Designing a minibinder against the ascorbate-specific phosphotransferase enzyme IIA component

Target sequence: MSLCDLINESNIVISTAENLSVDAALDITCSTLIEQGKVETRYLEAIKAKHKEIGAFYVLAPRIAMPHARPEEGVNEASLQVTVFKHGVDLESEDNGDVFFSVTLAAKDADNHIQTIVALSELFQNEQDIEAIIASESKREIQAILNKY

Starting binder sequence: MDIEDIKKAIMEFFKEDGYSEEELEEILGDPDKMQEFMEELFKEQGMSEEALEILNAAFDVFKSKASDPETQLKNALILFLIIVILYKLFKRKR

Predicted complex (target, then binder):
């Protein structure tokens, strides 16, 4: 599956909230997936629980996070959510600073997600597109960028 | 993303798996060693050869996108980071 198969405006969130706690930020990163029944609430709780155990394991680099938990922890359907935090959020990651761009990953099995992994890798290699996504005020514009992958 | 940030993130995923920092630094400094390591990890998990062929092709493509070794390494590291996340999600508990 490619990004354009998994992402449309209904699973893109642009948040203007400030001073979010870790738990509140994670709520937002899974919000459309829970609303659509793609994941159960326990998926979100699994991410929060693992954060309490080992820290911000889902922060991949400065500005960028990929929240995820295990498939058996509540994934109903393979899905992604893109979340932009316009003002950044401190997810308590050592040395990474605030997160502005998040892609929540809900995977059911490894074989069916390989092409999605490759597409995400291409996106994460393109700093210009990531910065354009962060600067955008339009879900339609964000989707158009993501459709390139 | 810079190379050291990506390496740090990958090392955190292997922190409790019994690999020394020296072993991981050697692997993560060489795209070919990363590719071999990925194959070993996924063969242990029983991943299909079809999935491995796709991942190997992706390594080849990402290396060929750039002519300079540092960018080639960076691209390989980004791919490997996301592959490691997938591996950890489906790793069988013992």
């Amino acid at each position: 599956m490619s990004l354009c198969d998994l992402i449309n405006e209904s699973n893109i969130v642009i948040s203007t909230a400030e001073n979010l706690s870790v738990d509140a930020a994670l709520d937002i990163t899974c919000s459309t997936l829970i609303e659509q029944g793609k994941v159960e609430t326990r998926y979100l709780e699994a991410i929060k629980a693992k954060h309490k155990e080992i820290g911000a394991f889902y922060v991949l680099a400065p500005r960028i996070a990929m929240p995820h938990a295990r498939p058996e922890e509540g994934v109903n359907e393979a899905s992604l959510q893109v979340t932009v935090f316009k003002h950044g959020v401190d997810l308590e990651s050592e040395d990474n600073g605030d997160v502005f761009f998040s892609v929540t990953l809900a995977a059911k099995d490894a074989d069916n997600h390989i092409q999605t992994i490759v597409a995400l890798s291409e996106l994460f290699q393109n700093e210009q597109d990531i910065e354009a996504i962060i600067a955008s005020e339009s879900k339609r514009e964000i989707q158009a960028i993501l459709n390139k992958y | 993303m810079d190379i050291e940030d990506i390496k740090k993130a990958i090392m955190e995923f292997f922190k409790e798996d019994g690999y020394s920092e020296e072993e991981l630094e050697e692997i993560l400094g060489d795209p070919d060693k990363m590719q071999e390591f990925m194959e070993e990890l996924f063969k242990e998990q029983g991943m299909s050869e079809e999935a491995l062929e796709i991942l190997n092709a992706a390594f080849d493509v990402f290396k060929s996108k750039a002519s300079d070794p540092e960018t080639q390494l960076k691209n390989a590291l980004i791919l490997f980071l996301i592959i490691v996340i997938l591996y950890k999600l489906f790793k069988r508990k013992r």

The site centred on a target helix presenting Ala110, Ile114, Ile117, Val118, Ser121, Phe124 and Gln125, with acidic Glu122 and Glu127 toward one end. Neighbouring target loops contributed Leu60, Met66, His68 and Arg70. The 94-residue starting binder covered this surface mainly with its fourth and fifth helices.

All structures and binding effects described here came from computational prediction, not from laboratory measurement. Each round made replacements in the working design, the best binder up to that point, and was compared with it.

1. As for Phe13→Tyr, Lys65→Arg and Lys74→Arg, the binder was predicted to bind better. In the first helix, Phe13 had only grazed target Phe57 and His68, whereas the tyrosine, with its added hydroxyl, hydrogen-bonded to the Phe57 backbone and to His68. In the fourth helix, Arg65 kept the salt bridge to target Glu122 and added a hydrogen bond to Gln125. Arg74, in the fifth, lost the lysine's bridge to target Glu127, and the backbone hydrogen bonds of binder Asn75 and Leu89 also disappeared. The new polar contacts plausibly outweighed these losses, though no replacement could be credited alone. All three entered the working design.

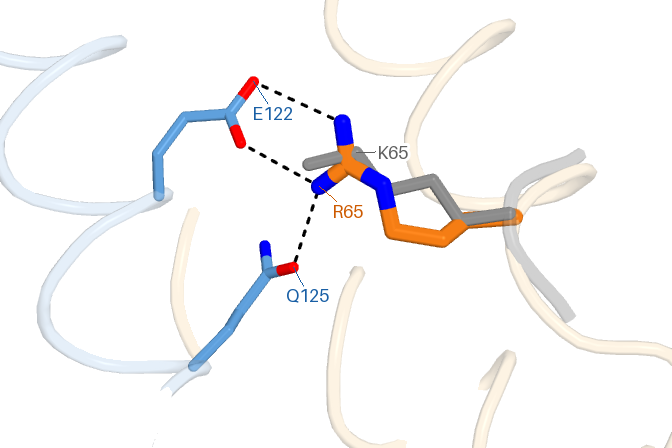
Lys65→Arg with target Glu122 and Gln125, showing the old side chain in gray, the new one in orange and target residues in blue. The close-ups each come from a single predicted structure, whose polar contacts are dashed; the description keeps to bonds found in a majority of the models.

2. The modelled outcome of Asn75→Gln and Leu81→Ile was a less stable complex. Both fifth-helix positions kept their partners, target Gln125 and Leu60 respectively. Binder Leu89 regained its backbone hydrogen bond to target Arg70, but nearby Ile78 lost contact with target Phe124. A longer amide or a differently branched side chain may have disturbed the seating of the helix. Neither was kept.

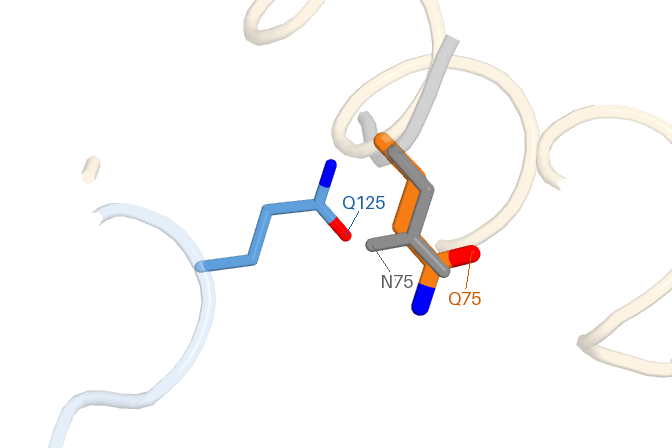
Asn75→Gln beside target Gln125.

3. Introducing Val61→Lys gave a predicted improvement in binding. The valine, in the fourth helix, had made no steady contact with the target. Lysine offered both length and positive charge, and it formed a salt bridge with target Glu122, already a partner of binder Arg65. The backbone bond from binder Leu89 to target Arg70 also returned. Putting an idle position to work beside an acidic residue was the likely benefit, and Lys61 was carried forward.

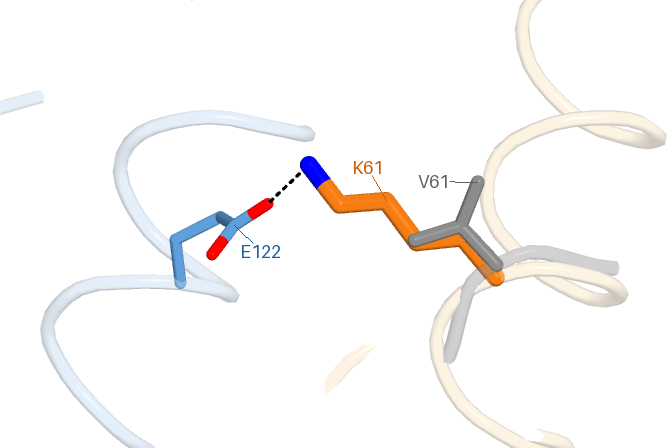
Val61→Lys beside target Glu122.

4. With Arg74→Gln, the binder was expected to bind worse. In the current working design, Arg74 did form a salt bridge with target Glu127, while the shorter, neutral glutamine found no steady partner. A backbone hydrogen bond from binder Asn75 to target Gln125 appeared but apparently did not compensate for the lost charge pair. Arg74 stayed.

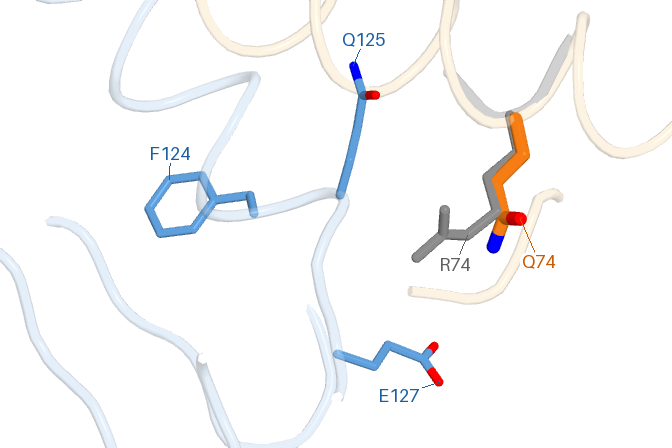
Arg74→Gln with target Phe124, Gln125 and Glu127.

5. The computed effect of Asn75→Thr was to destabilize the complex. Threonine still lay against target Gln125 and added a backbone hydrogen bond to it. However, binder Met1 and Ile78 both lost target Phe124, and Arg74 lost its bridge to target Glu127. Threonine branches close to the backbone, which can be awkward in a helix and may have unsettled these neighbours. Asn75 was retained.

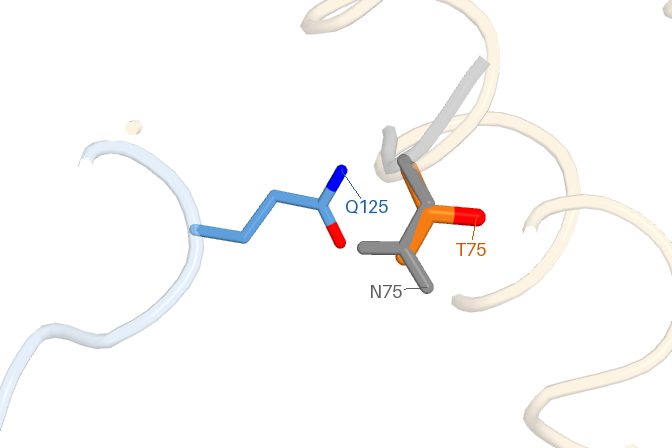
Asn75→Thr beside target Gln125.

6. Introducing Leu86→His and Leu89→Ile, late in the fifth helix, improved predicted binding. Leu86 had rested against target Ala110 and Ile117. Histidine kept both, reached Ile114 and hydrogen-bonded to the Ala110 backbone, something a leucine side chain cannot do. Ile89 gave up target Ala69 but held His68 and the backbone bond to Arg70. The contacts pointed toward histidine as the source of the gain, but the two were not tested separately. Both joined the working design.

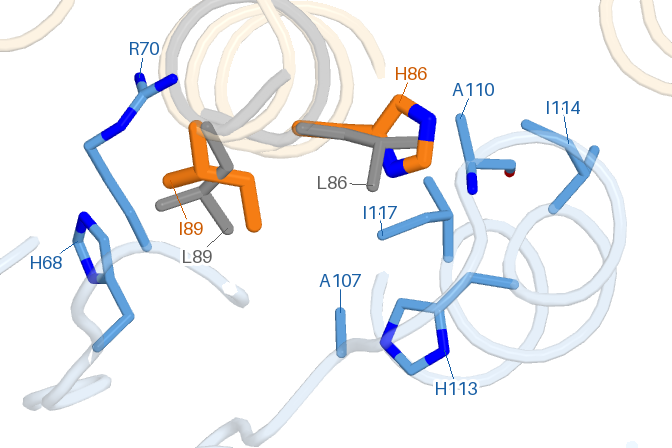
Leu86→His and Leu89→Ile with target His68, Arg70, Ala110, Ile114 and Ile117 among the surrounding residues.

7. As for Lys91→Ala, modelled binding was about as good as before. This residue, in the loop after the fifth helix, hydrogen-bonded to target Arg70 through its backbone. Alanine did the same, suggesting that the lysine side chain contributed little. The working design was unchanged.

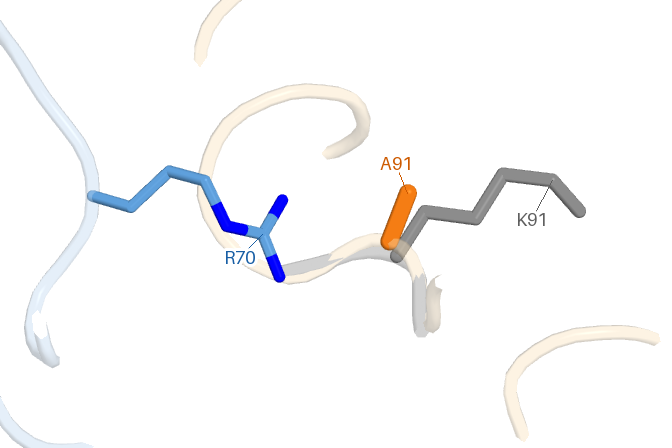
Lys91→Ala beside target Arg70.

8. The predicted outcome of Asn75→Gln and Ile85→Trp was a destabilized complex. Gln75 added a backbone hydrogen bond to target Gln125. In the middle of the same helix, Ile85 had touched target Met66 and His68; tryptophan also reached Leu60, Leu105 and Ile117, and hydrogen-bonded to His68 and the Met66 backbone. Yet binder Tyr13 lost its bonds to target Phe57 and His68, so the large ring may have displaced an existing partner. Since Gln75 had also featured in round 2, tryptophan could not be blamed alone. Both were dropped.

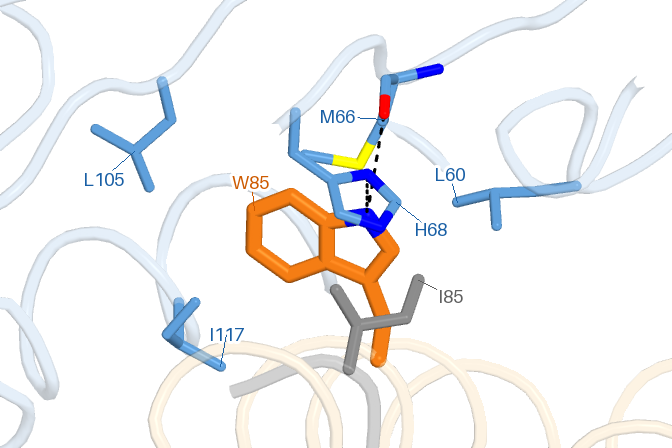
Ile85→Trp with target Leu60, Met66, His68, Leu105 and Ile117.

9. Introducing Ala9→Leu, Ala51→Met and His86→Asp brought a large decline in predicted binding. Leu9, in the first helix, and Met51, in the fourth, firmed up marginal contacts with target Leu60 and Ile114 respectively. Asp86 hydrogen-bonded to target His113 and kept Ile117, but lost Ala110 and Ile114. Binder Asp5, Ser48 and Lys91 also lost their holds on target Pro62, Asp111 and Arg70. Burying a negative charge against a largely nonpolar surface was a plausible cause, though not an isolated one. None was kept.

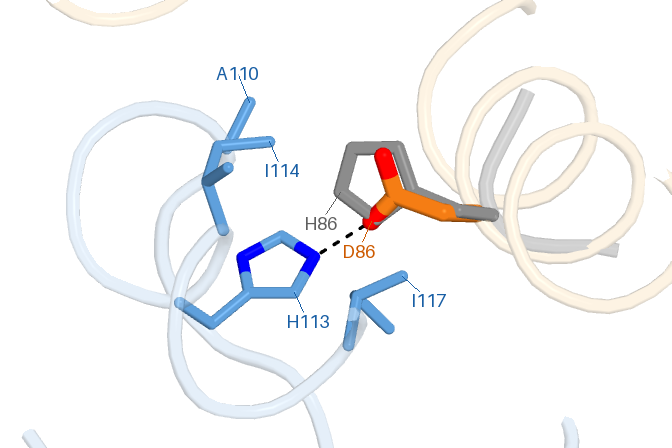
His86→Asp with target Ala110, His113, Ile114 and Ile117.

10. With Asp5→Glu and Lys91→Arg, the binder was predicted to bind worse. Both preserved their charges and contacts, position 5 in the first helix with target Pro62 and position 91 with Arg70. The visible loss lay elsewhere, in the hydrogen bond from binder Tyr13 to target His68. The contacts did not show how either replacement caused this, and both were discarded.

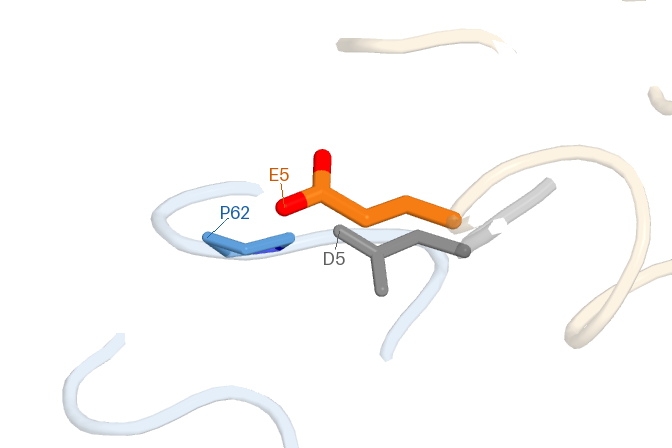
Asp5→Glu beside target Pro62.

11. Together, Arg65→Met, Ile82→Leu and Phe90→Met left the modelled stability of the complex about the same. Met65 lost the arginine's links to target Glu122 and Gln125. In the fifth helix, Leu82 added target Leu120 and Ser121 to its neighbours, while Met90 kept most of the phenylalanine's contacts but not target Lys108. Gains and losses may have cancelled, and the set was not adopted.

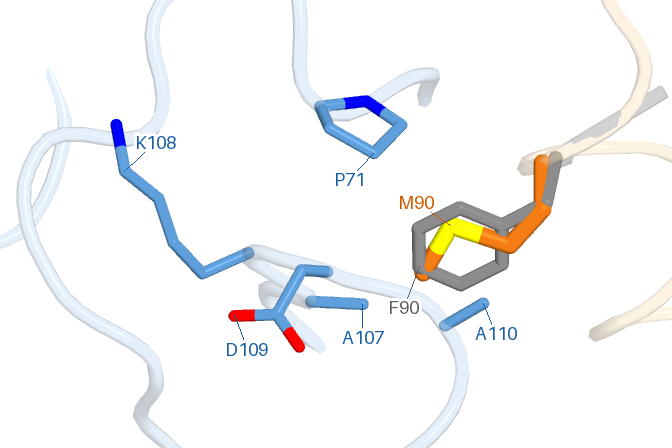
Phe90→Met with target Pro71, Ala107, Lys108, Asp109 and Ala110.

12. Introducing Ile78→Ala, Leu81→Val and Phe90→Leu caused a steep decline in predicted binding. All three shrank hydrophobic side chains on the fifth helix. Ala78 lost target Phe124, Val81 lost Leu60, and Leu90 left Pro71 and the Ala107–Asp109 loop, lying instead against Arg70, Ala110 and His113. The binder shifted on the target, and its Met1 and Asp5 lost contacts. Removing bulk at several points probably left the helix poorly seated. The working design stood.

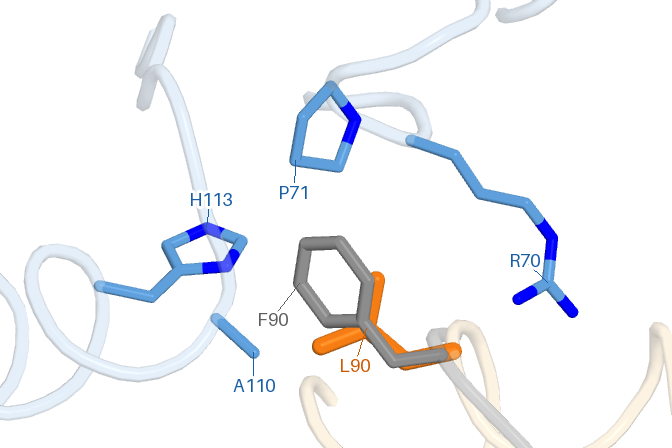
Phe90→Leu with target Arg70, Pro71, Ala110 and His113, the old binder laid onto the new pose.

13. As for Met47→Leu, the binder was expected to bind about as well as before. In the loop before the fourth helix, methionine had touched target Ile114, and leucine also reached Ala110 and Asp111. These additions at the rim evidently counted for little, and Met47 remained.

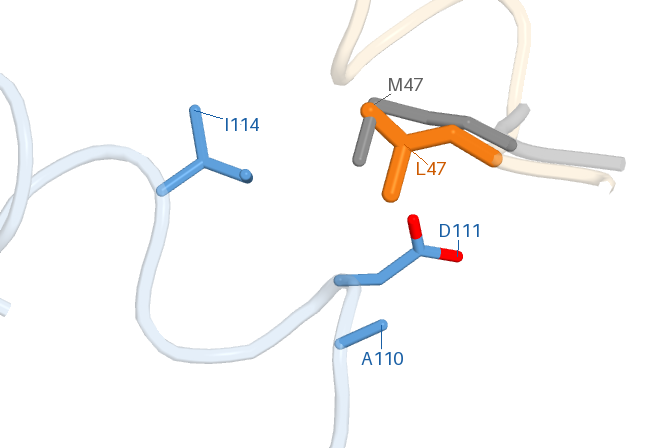
Met47→Leu with target Ala110, Asp111 and Ile114.

14. The predicted outcome of Ile82→Leu, now made alone, was a more stable complex. Leucine kept target Met66, Ile117 and Phe124 and added Leu120 and Ser121. It has the same volume as isoleucine but branches farther from the backbone, which probably fitted this hydrophobic hollow better. The result also suggested that the accompanying replacements in round 11 had masked its benefit. Leu82 was carried forward.

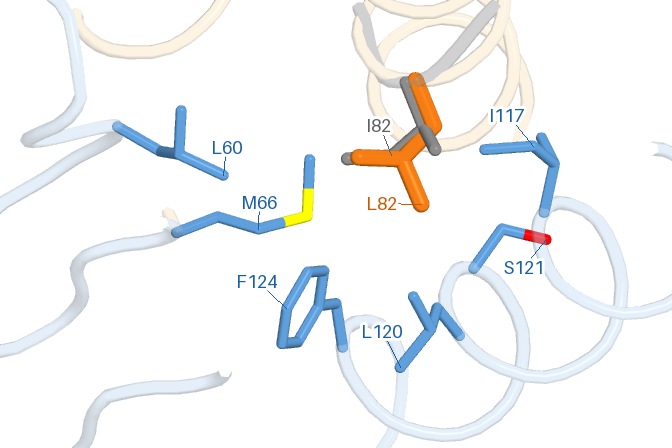
Ile82→Leu with target Leu60, Met66, Ile117, Leu120, Ser121 and Phe124.

15. Introducing Ala51→Gln produced no real shift in computed binding. Glutamine settled against target Asp111 and Ile114, which alanine had only brushed, but binder Ser48 lost its hydrogen bond to Asp111. This looked like an even trade, and Ala51 stayed.

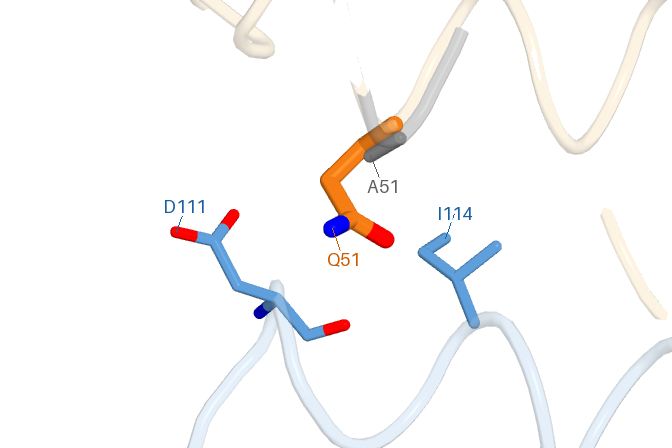
Ala51→Gln with target Asp111 and Ile114.

16. With Gln72→Arg, predicted binding remained about the same. Neither side chain made steady contact with the target from this spot early in the fifth helix. Unlike the charge added at position 61, this one found no partner, and it was not kept.

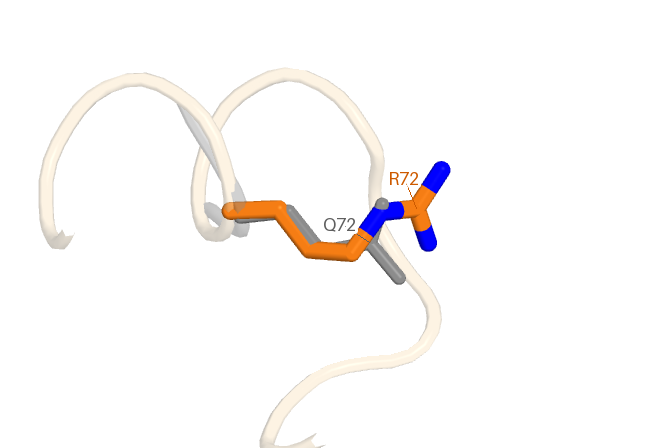
Gln72→Arg, with no target residue close enough to be drawn.

17. The modelled effect of Ala9→Val was to leave the complex essentially as stable as before. Valine turned a glancing contact with target Leu60 into a steady one. Binder Leu81 already lay against that residue, so perhaps little remained to be gained. Ala9 was retained.

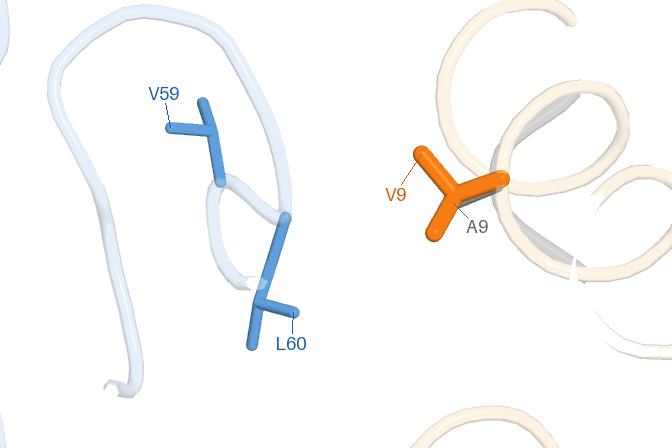
Ala9→Val with target Val59 and Leu60.

18. Introducing Lys43→Arg brought no appreciable shift in predicted binding. The replacement preserved the charge at a third-helix position where neither residue engaged the target. The working design was left as it was.

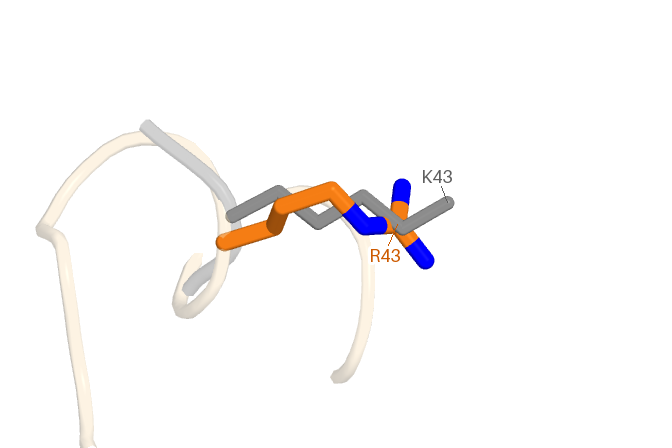
Lys43→Arg, with no target residue near enough to be shown.

The best design overall was the one from round 14, carrying Phe13→Tyr, Val61→Lys, Lys65→Arg, Lys74→Arg, Ile82→Leu, Leu86→His and Leu89→Ile. It was predicted to bind far better than the starting binder, and its interface was modelled with confidence.

Final binder sequence: MDIEDIKKAIMEYFKEDGYSEEELEEILGDPDKMQEFMEELFKEQGMSEEALEILNAAFDKFKSRASDPETQLRNALILFLLIVIHYKIFKRKR

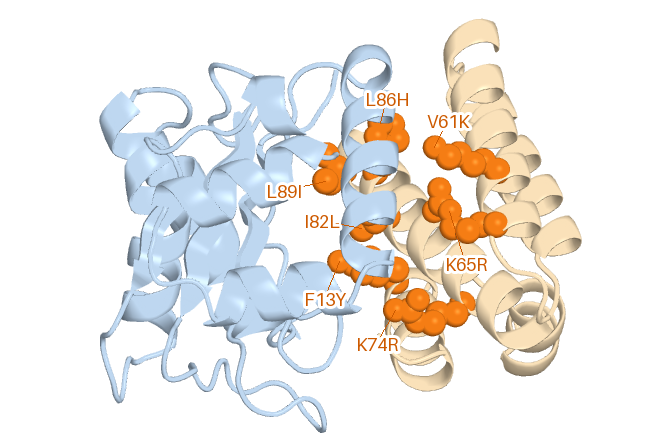
The whole final complex, with the target in pale blue, the binder in pale orange and the side chains that differ from the start as orange spheres.

Overall, the predictions favored a well-fitted hydrophobic face on the binder's fifth helix. That meant leucine at 82 in the hollow around target Met66, Ile117, Leu120 and Phe124, supported by Ile78, Leu81, Ile85 and a bulky residue such as Phe90. Binder Ile54, Leu55, Ala58 and Phe62 covered the target helix alongside. Hydrogen-bonding rings featured in the improved designs, with Tyr13 facing target Phe57 and His68, and His86 beside target Ala110. Near the binder's tail, target Arg70 was held mainly through backbone bonds.

At the acidic end of the site, the predictions favored long, positive side chains, Lys61 and Arg65, facing target Glu122. They also preferred arginine to glutamine at 74, although its bridge to target Glu127 came and went and was not a steady contact in the final model.

They argued against replacing Asn75 with threonine and, on the evidence of combined replacements only, against glutamine at 75, tryptophan at 85, aspartate at 86 and shrinking several hydrophobic anchors at once. Extra contact at the rim and changes at positions out of the target's reach offered no predicted benefit.